Client: The target is a RiboL-PSP-HEPN domain-containing protein from the Bacteroidota/Chlorobiota group.

Its sequence is: MKNKEALDSIESCVDELQRIFHLIEGFGHTSPIVPFLTNYAIVKSCGTVEFCFKTIISDIHSEQSPQIVNYVDSTIRNSSMNPSLDNICKTLKKFDTSWNDIFKDKLKAHEDTQRIKSSLDSLNTARNTFAHGQTPPSSFENIRTYFKDTVEVLKILDDVVGS

The starting minibinder is: SEEEREELKEQIIRLAKSLQKRIRKELKEYPDNFSDDEFKERAFEFIELLDEIKEEVEDDMADENLLLIEKILSEFTEIIREAIKR

The two are predicted to dock like this:
């Protein structure tokens, strides 16, 4: 991964998820603290994916005019956007339809394409379920898996815009 | 608004500090509840996680994520308050 801020954010999230794993193992899986730790893991993981996708796309434009940088910052970097596959594709199209085509092709060519796409969707669904006041059905171990798989999507994105 | 964002950050920090203070008080006043070294170590790790949350809130975090974190900490704090009343 070429984008350093995205990589650092991913590594920080992995470290926090490992700490949450230790807490759950120590307190026990039936502990009343587990739902709150799982909800934090959902927010941290999905928020990390959102930060990474926005940062990866926005950073390519950092050397443009101040007016263009301000436009990219206000519409992408500082926007609130669920990191769904659809939103990633729509954001790429705003800059270059060939980026979106290459991204989709590389995603389709990935050995685990169905799993990593499903994991990204499941992570977004878990976050949306929690945000709407419901209990997400996902376990903490599901969230760890979803985040790991979603990092593969971010690596493809980083490769496409960094070319 | 920026004032509303700062109030939300201050609330999250207050909730995190209150939880940490409660955990430290339990460790000090009721050491028999933590006689298992593994359980005691997990309590310190939870305090560290709350420190990390406070640091992340001080960064430029999206407003939607601040609201969700406040919701998480508020729900946990209320559960602890109900347990204390018993």
């Amino acid at each position: 991964m070429k984008n350093k801020e995205a990589l650092d954010s991913i590594e920080s999230c992995v470290d926090e998820l490992q700490r949450i794993f230790h807490l759950i193992e120590g307190f026990g899986h039936t502990s009343p603290i587990v739902p709150f730790l799982t909800n934090y893991a959902i927010v941290k993981s999905c928020g990390t994916v959102e930060f990474c996708f926005k940062t990866i796309i926005s950073d390519i434009h950092s050397e443009q005019s101040p007016q263009i940088v301000n436009y990219v910052d206000s519409t992408i970097r500082n926007s609130s956007m669920n990191p769904s596959l659809d939103n990633i594709c729509k954001t790429l199209k705003k800059f270059d339809t060939s980026w979106n085509d290459i991204f989709k092709d590389k995603l389709k060519a990935h050995e685990d394409t169905q799993r990593i796409k499903s994991s990204l969707d499941s992570l977004n669904t878990a976050r949306n379920t929690f945000a709407h006041g419901q209990t997400p059905p996902s376990s903490f171990e599901n969230i760890r898996t979803y985040f790991k798989d979603t990092v593969e999507v971010l690596k493809i994105l980083d490769d496409v815009v960094g070319s | 608004s920026e004032e509303e964002r700062e109030e939300l950050k201050e609330q999250i920090i207050r909730l995190a500090k209150s939880l940490q203070k409660r955990i430290r008080k339990e460790l000090k006043e009721y050491p028999d509840n933590f006689s298992d070294d593994e359980f005691k170590e997990r309590a310190f790790e939870f305090i560290e996680l709350l420190d990390e949350i406070k640091e992340e809130v001080e960064d430029d975090m999206a407003d939607e994520n601040l609201l969700l974190i406040e919701k998480i900490l508020s729900e946990f704090t209320e559960i602890i308050r109900e347990a204390i009343k018993r």

Consultant: All structures and effects on binding discussed here are computed, not measured.

Client: Should I prioritize E75F when choosing which binders to make?

Consultant: No, deprioritize it; predicted binding falls. Glu75, on binder helix 4, has no steady contact with the target, and with phenylalanine there the binder cannot be placed reliably. The contacts don't explain the loss. The starting design remains the baseline.

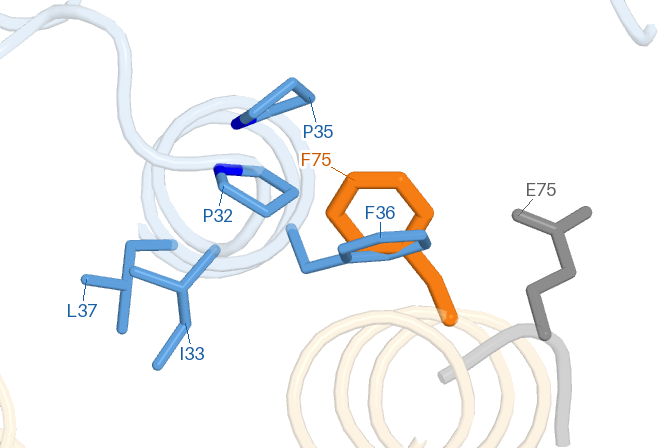
E75F laid onto the baseline pose near target Ile33 and Phe36, with the old side chain gray, the new one orange and target residues blue. Each close-up shows one of several predicted models, with close polar atoms joined by dashes; some don't hold up in repeat predictions, and the text doesn't count them.

Client: Verdict on E52W with L68I?

Consultant: Detrimental, as modelled. Binder Glu52, on helix 3, forms a salt bridge with target Arg19, while Leu68, on helix 4, rests against target Val43, Arg127, Phe130 and Ala131. The variant has no dependable bound structure. Tryptophan cannot keep the bridge and isoleucine branches differently from leucine, so either could be responsible.

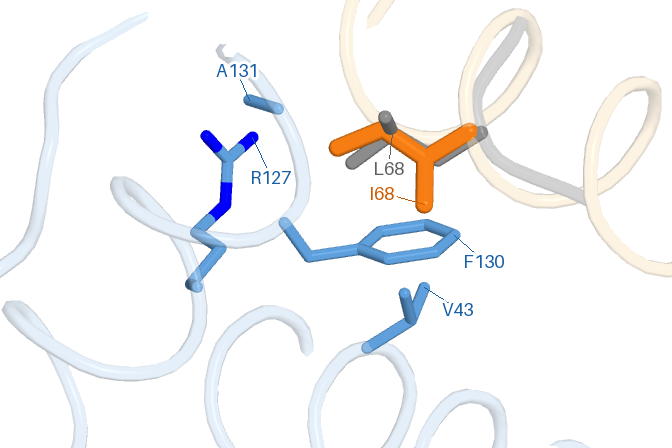
L68I beside target Val43, Arg127, Phe130 and Ala131.

Client: If a variant with E52L and K71E were made, would it lose grip on the target?

Consultant: Yes, its grip is expected to loosen. Leucine removes the charge that pairs with target Arg19. Glutamate replaces Lys71 of binder helix 4, which lies against target Phe130 and hydrogen-bonds to its backbone. Both losses are plausible causes, but the new contacts are uncertain.

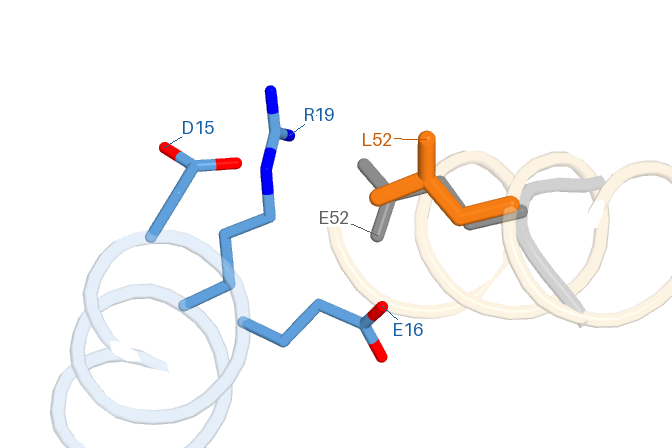
E52L near target Asp15, Glu16 and Arg19.

Client: Should I prioritize L68P with E75R?

Consultant: No, computed binding drops, and no clear docking emerges. Proline would give up much of binder Leu68's packing around target Phe130 and probably distort helix 4. The charge reversal at binder position 75 may contribute too.

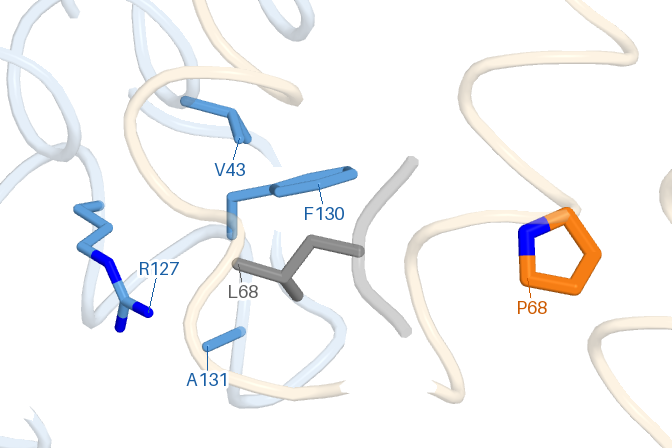
L68P overlaid on the baseline pose, with target Val43, Arg127, Phe130 and Ala131.

Client: Verdict on K71Y with F76I?

Consultant: Strongly beneficial in the predictions, so this becomes the baseline. On binder helix 4, Tyr71 gives up lysine's backbone hydrogen bond but touches both Phe36 and Phe130 of the target. Ile76 meets target Ile33 and Phe36, as phenylalanine does.

Helix 3 changes too: binder Phe46, Glu48 and Leu49 gain contacts with target Phe27, Arg19 and Ile20, respectively, while binder Phe39 leaves Phe27. Tyrosine's ring may suit its two aromatic neighbors, and the smaller isoleucine may let the helices settle closer, but neither mutation can be credited alone.

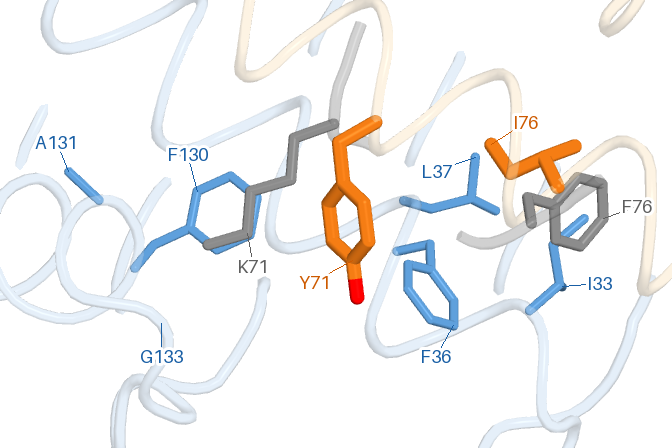
K71Y and F76I with target Ile33, Phe36 and Phe130.

Client: Would F46V with I72V loosen that baseline's grip?

Consultant: Yes, its predicted grip loosens sharply. In the baseline, Phe46 on helix 3 covers target Leu23, Phe27 and Ile33, and Ile72 on helix 4 nestles among target Phe36, Asn39, Tyr40 and Phe130. The variant's placement is unresolved, perhaps because two smaller valines leave these largely hydrophobic patches underfilled.

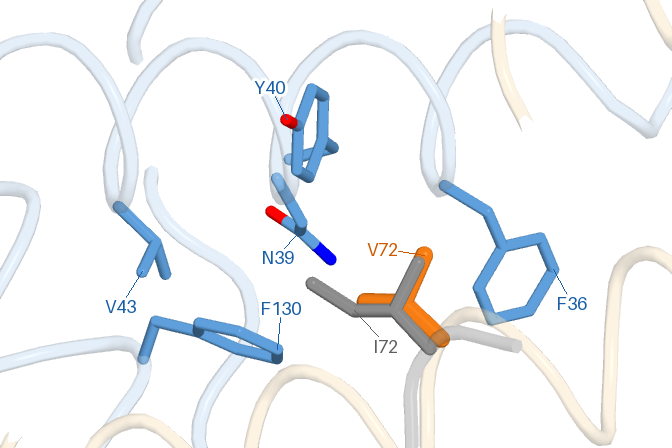
I72V among target Phe36, Asn39, Tyr40 and Phe130.

Client: Does L49M with N65H deserve priority?

Consultant: No, modelled binding falls a long way. Binder Leu49, on helix 3, touches target Ile20 and Tyr40. Binder Asn65, on helix 4, touches target Val43 and hydrogen-bonds to Arg127. With no trustworthy structure for the variant, I can only infer that flexible methionine fits less well or that bulkier histidine disrupts the hydrogen bond.

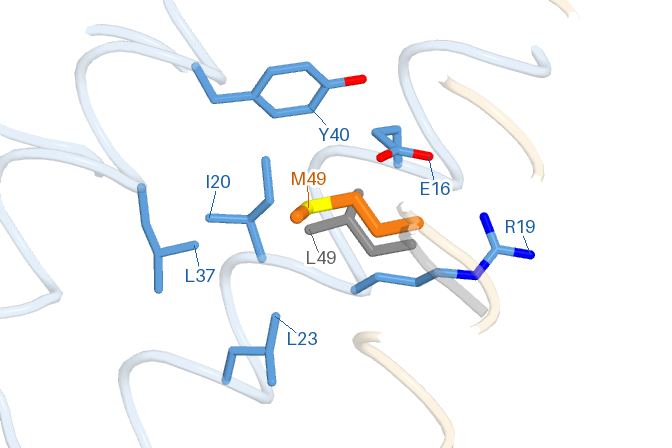
L49M near target Arg19, Ile20, Leu23 and Tyr40.

Client: Verdict on E45Q with I79A?

Consultant: Very detrimental by prediction, with no settled binding mode. Glu45 on binder helix 3 forms a salt bridge with target Arg19, which neutral glutamine cannot do. Ile79 on binder helix 4 spans target Pro32, Ile33 and Phe36, probably too much surface for alanine to cover.

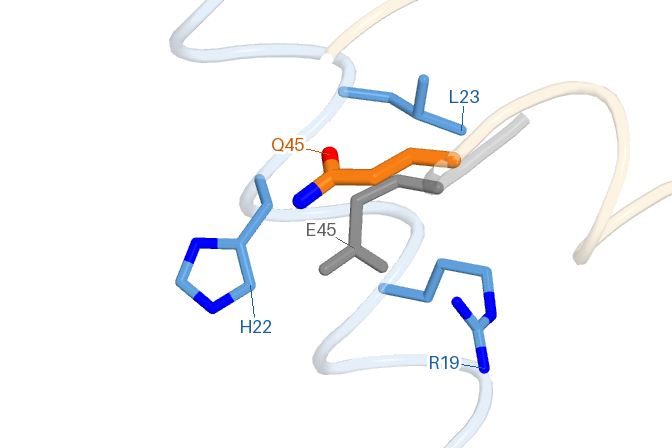
E45Q beside target Arg19, His22 and Leu23.

Client: If E45Y and L68W were combined, would the binder lose grip?

Consultant: Yes, a much looser grip is expected. Tyrosine also forfeits the bridge to target Arg19, and tryptophan may be too large for leucine's place between target Val43 and Phe130. The modelled complex is too uncertain to confirm either idea.

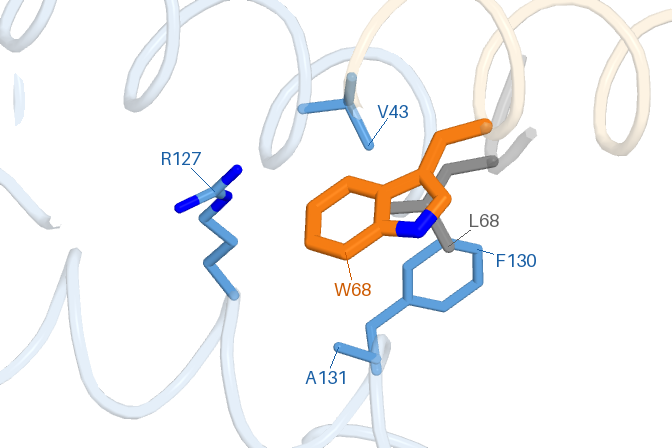
L68W with target Val43, Arg127, Phe130 and Ala131.

Client: Should I prioritize I76L?

Consultant: No, predicted binding declines. Leucine still touches target Ile33 and Phe36, but elsewhere binder Phe46, Leu68 and Ile69 lose contact with target Phe27, Arg127 and Tyr40, respectively. Since leucine and isoleucine are the same size, the branching here seems to influence how both helices sit.

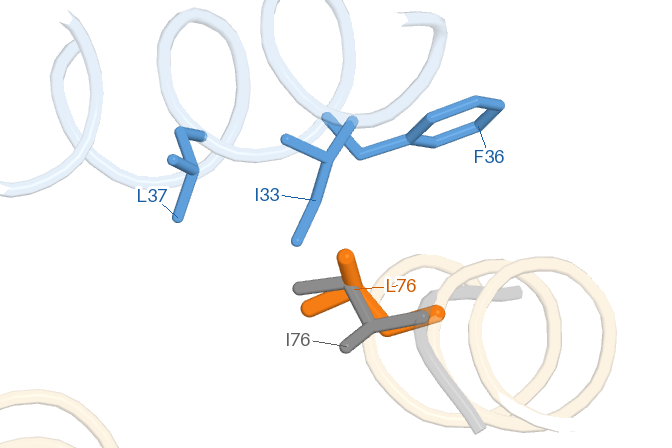
I76L against target Ile33, Phe36 and Leu37.

Client: Verdict on E45A with I76R?

Consultant: Highly detrimental, as computed, and the binder finds no convincing position. Alanine removes the salt bridge to target Arg19, while arginine brings a long, charged side chain to the hydrophobic target residues Ile33 and Phe36. Either could account for the drop.

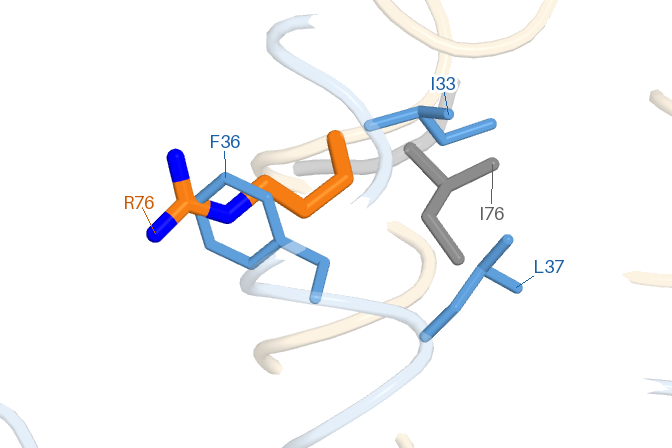
I76R superimposed on the baseline pose, near target Ile33, Phe36 and Leu37.

Client: Would a variant carrying E45D and I53T lose grip?

Consultant: Yes, its modelled grip weakens greatly, and its contacts can't be assigned. Aspartate keeps the charge but may not reach target Arg19 as well. Ile53, on binder helix 3, leans on target Tyr40, and the smaller, polar threonine may be a poorer partner for that ring.

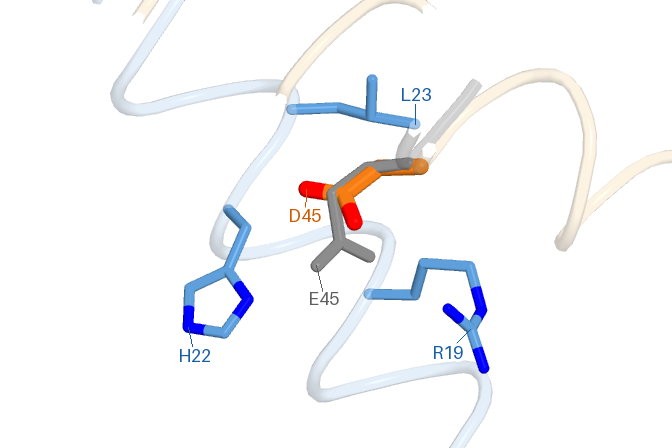
E45D near target Arg19, His22 and Leu23.

Client: Is N65E with I72V one to prioritize?

Consultant: No, expected binding falls steeply, with no reliable bound arrangement. Glutamate might in principle pair with target Arg127, but it alters a position that already hydrogen-bonds there. Valine trims the side chain facing target Tyr40 and Phe130. Both variants containing I72V fare badly, though neither isolates it.

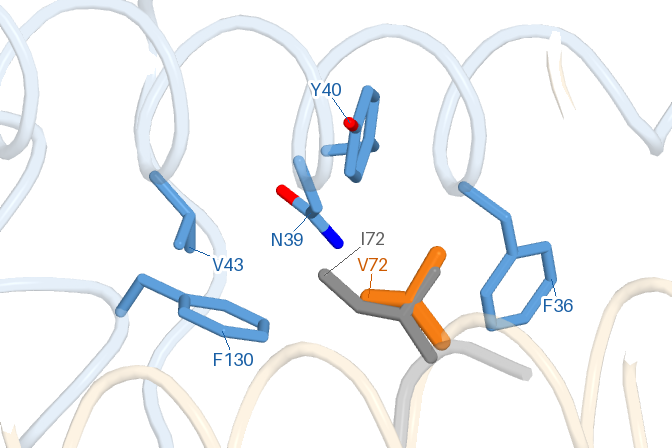
I72V facing target Phe36, Asn39, Tyr40, Val43 and Phe130.

Client: Verdict on E52D?

Consultant: Beneficial in the predictions, and it joins the baseline. Like glutamate, binder Asp52 forms a salt bridge with target Arg19 while touching the negatively charged target Glu16. The unchanged contacts don't explain the gain. Possibly the shorter side chain balances that attraction and repulsion better.

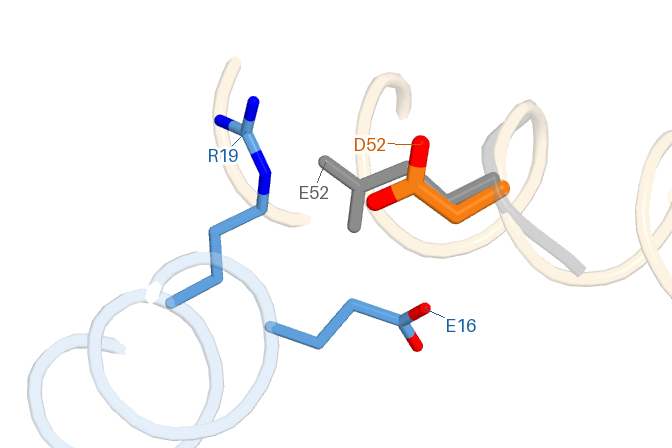
E52D beside target Glu16 and Arg19.

Client: If E75D and I79V were added, would the grip loosen?

Consultant: Yes, the computed loss is large. Binder Glu75 touches target Phe36 in the current baseline, and aspartate keeps that contact. Binder Val79 also keeps Phe36 but no longer reaches target Pro32 or Ile33.

Elsewhere, binder Tyr71 loses target Phe36 and binder Arg42 loses target His22, despite new helix 3 contacts with target Arg19, Leu23 and Phe27. Thinner packing around Phe36 is a plausible cause, to which both mutations may contribute.

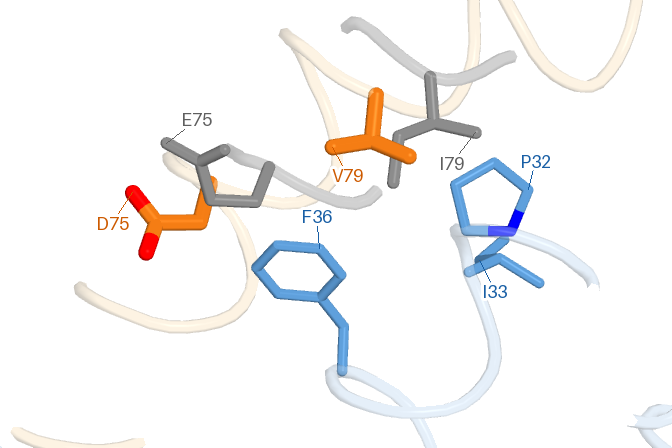
E75D and I79V with target Pro32, Ile33 and Phe36.

Client: Should I prioritize L73F with E75S?

Consultant: No, predicted binding is far weaker, and the docking is uncertain. Leu73, on binder helix 4, makes no consistent target contact, so phenylalanine might disturb the binder's own packing. Serine may be too short to replace binder Glu75 against target Phe36.

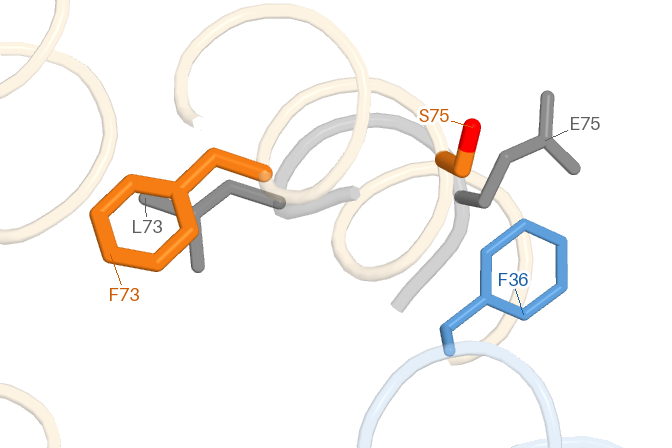
L73F and E75S shown with target Phe36.

Client: Verdict on R42I with A62Q?

Consultant: Beneficial, as modelled, and both enter the baseline. Arg42, on binder helix 3, touches target His22 and Gly26, hydrogen-bonds to the His22 backbone and forms a salt bridge with target Glu25. Isoleucine retains only the Gly26 contact. In a binder loop, Ala62 has no steady partner, whereas Gln62 rests against target Ser80 and hydrogen-bonds to it.

Binder Glu45 also gains packing against target Arg19 and Leu23, and binder Leu49 against Arg19. These additions may outweigh arginine's lost interactions, but the two mutations' effects can't be separated.

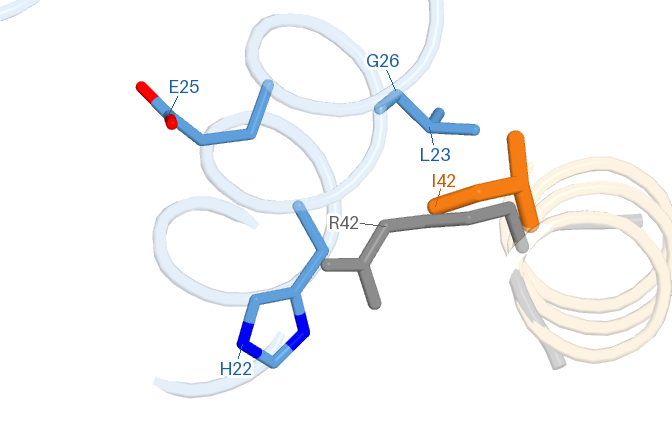
R42I near target His22, Leu23, Glu25 and Gly26.

Client: If the L68M variant were made, would it lose grip?

Consultant: No, its predicted grip stays about the same, and the baseline keeps leucine. Methionine holds on to target Val43, Phe130 and Ala131 but loses Arg127. A flexible hydrophobic side chain of similar size appears to fill this site adequately.

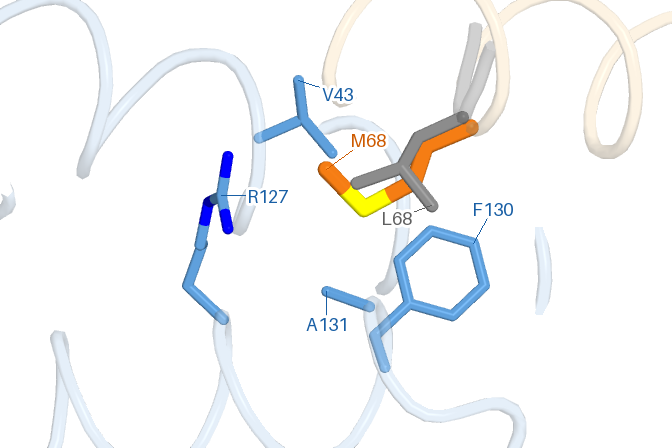
L68M among target Val43, Arg127, Phe130 and Ala131.

Client: Which design is best overall?

Consultant: The one carrying R42I, E52D, A62Q, K71Y and F76I. It is predicted to bind far better than the start, and its interface is modelled with confidence.

Its sequence is: SEEEREELKEQIIRLAKSLQKRIRKELKEYPDNFSDDEFKEIAFEFIELLDDIKEEVEDDMQDENLLLIEYILSEITEIIREAIKR

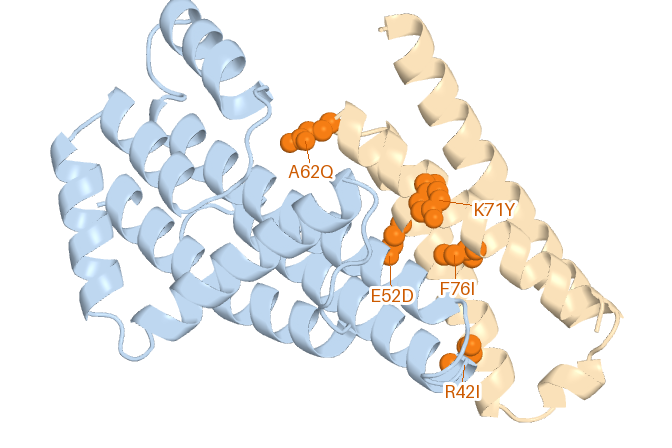
The final complex, with the target pale blue, the binder pale orange and side chains that differ from the start as orange spheres.

Client: What does this target want from a binder?

Consultant: The predictions favor closely fitted hydrophobic side chains on helices 3 and 4. Binder Tyr71, Ile72, Ile76 and Ile79 surround target Phe36, with the first two also reaching Phe130. Binder Phe46, Leu49 and Ile53 together cover target Leu23, Phe27 and Tyr40. Shape matters: binder position 76 prefers isoleucine to leucine, while 68 accepts leucine or methionine.

Around that core, they favor polar partners: binder Glu45 and Asp52 for target Arg19, Glu56 for target Lys44, Glu64 and Asn65 for target Arg127, and Gln62 for target Ser80. Among these, only the preference for aspartate over glutamate at 52 is isolated.

They argue against phenylalanine at binder position 75. More tentatively, since the evidence comes from paired mutations, they disfavor removing the acids facing target Arg19, shrinking binder residues 46, 53, 72 or 79, putting proline or tryptophan at 68, or placing a charge at 76.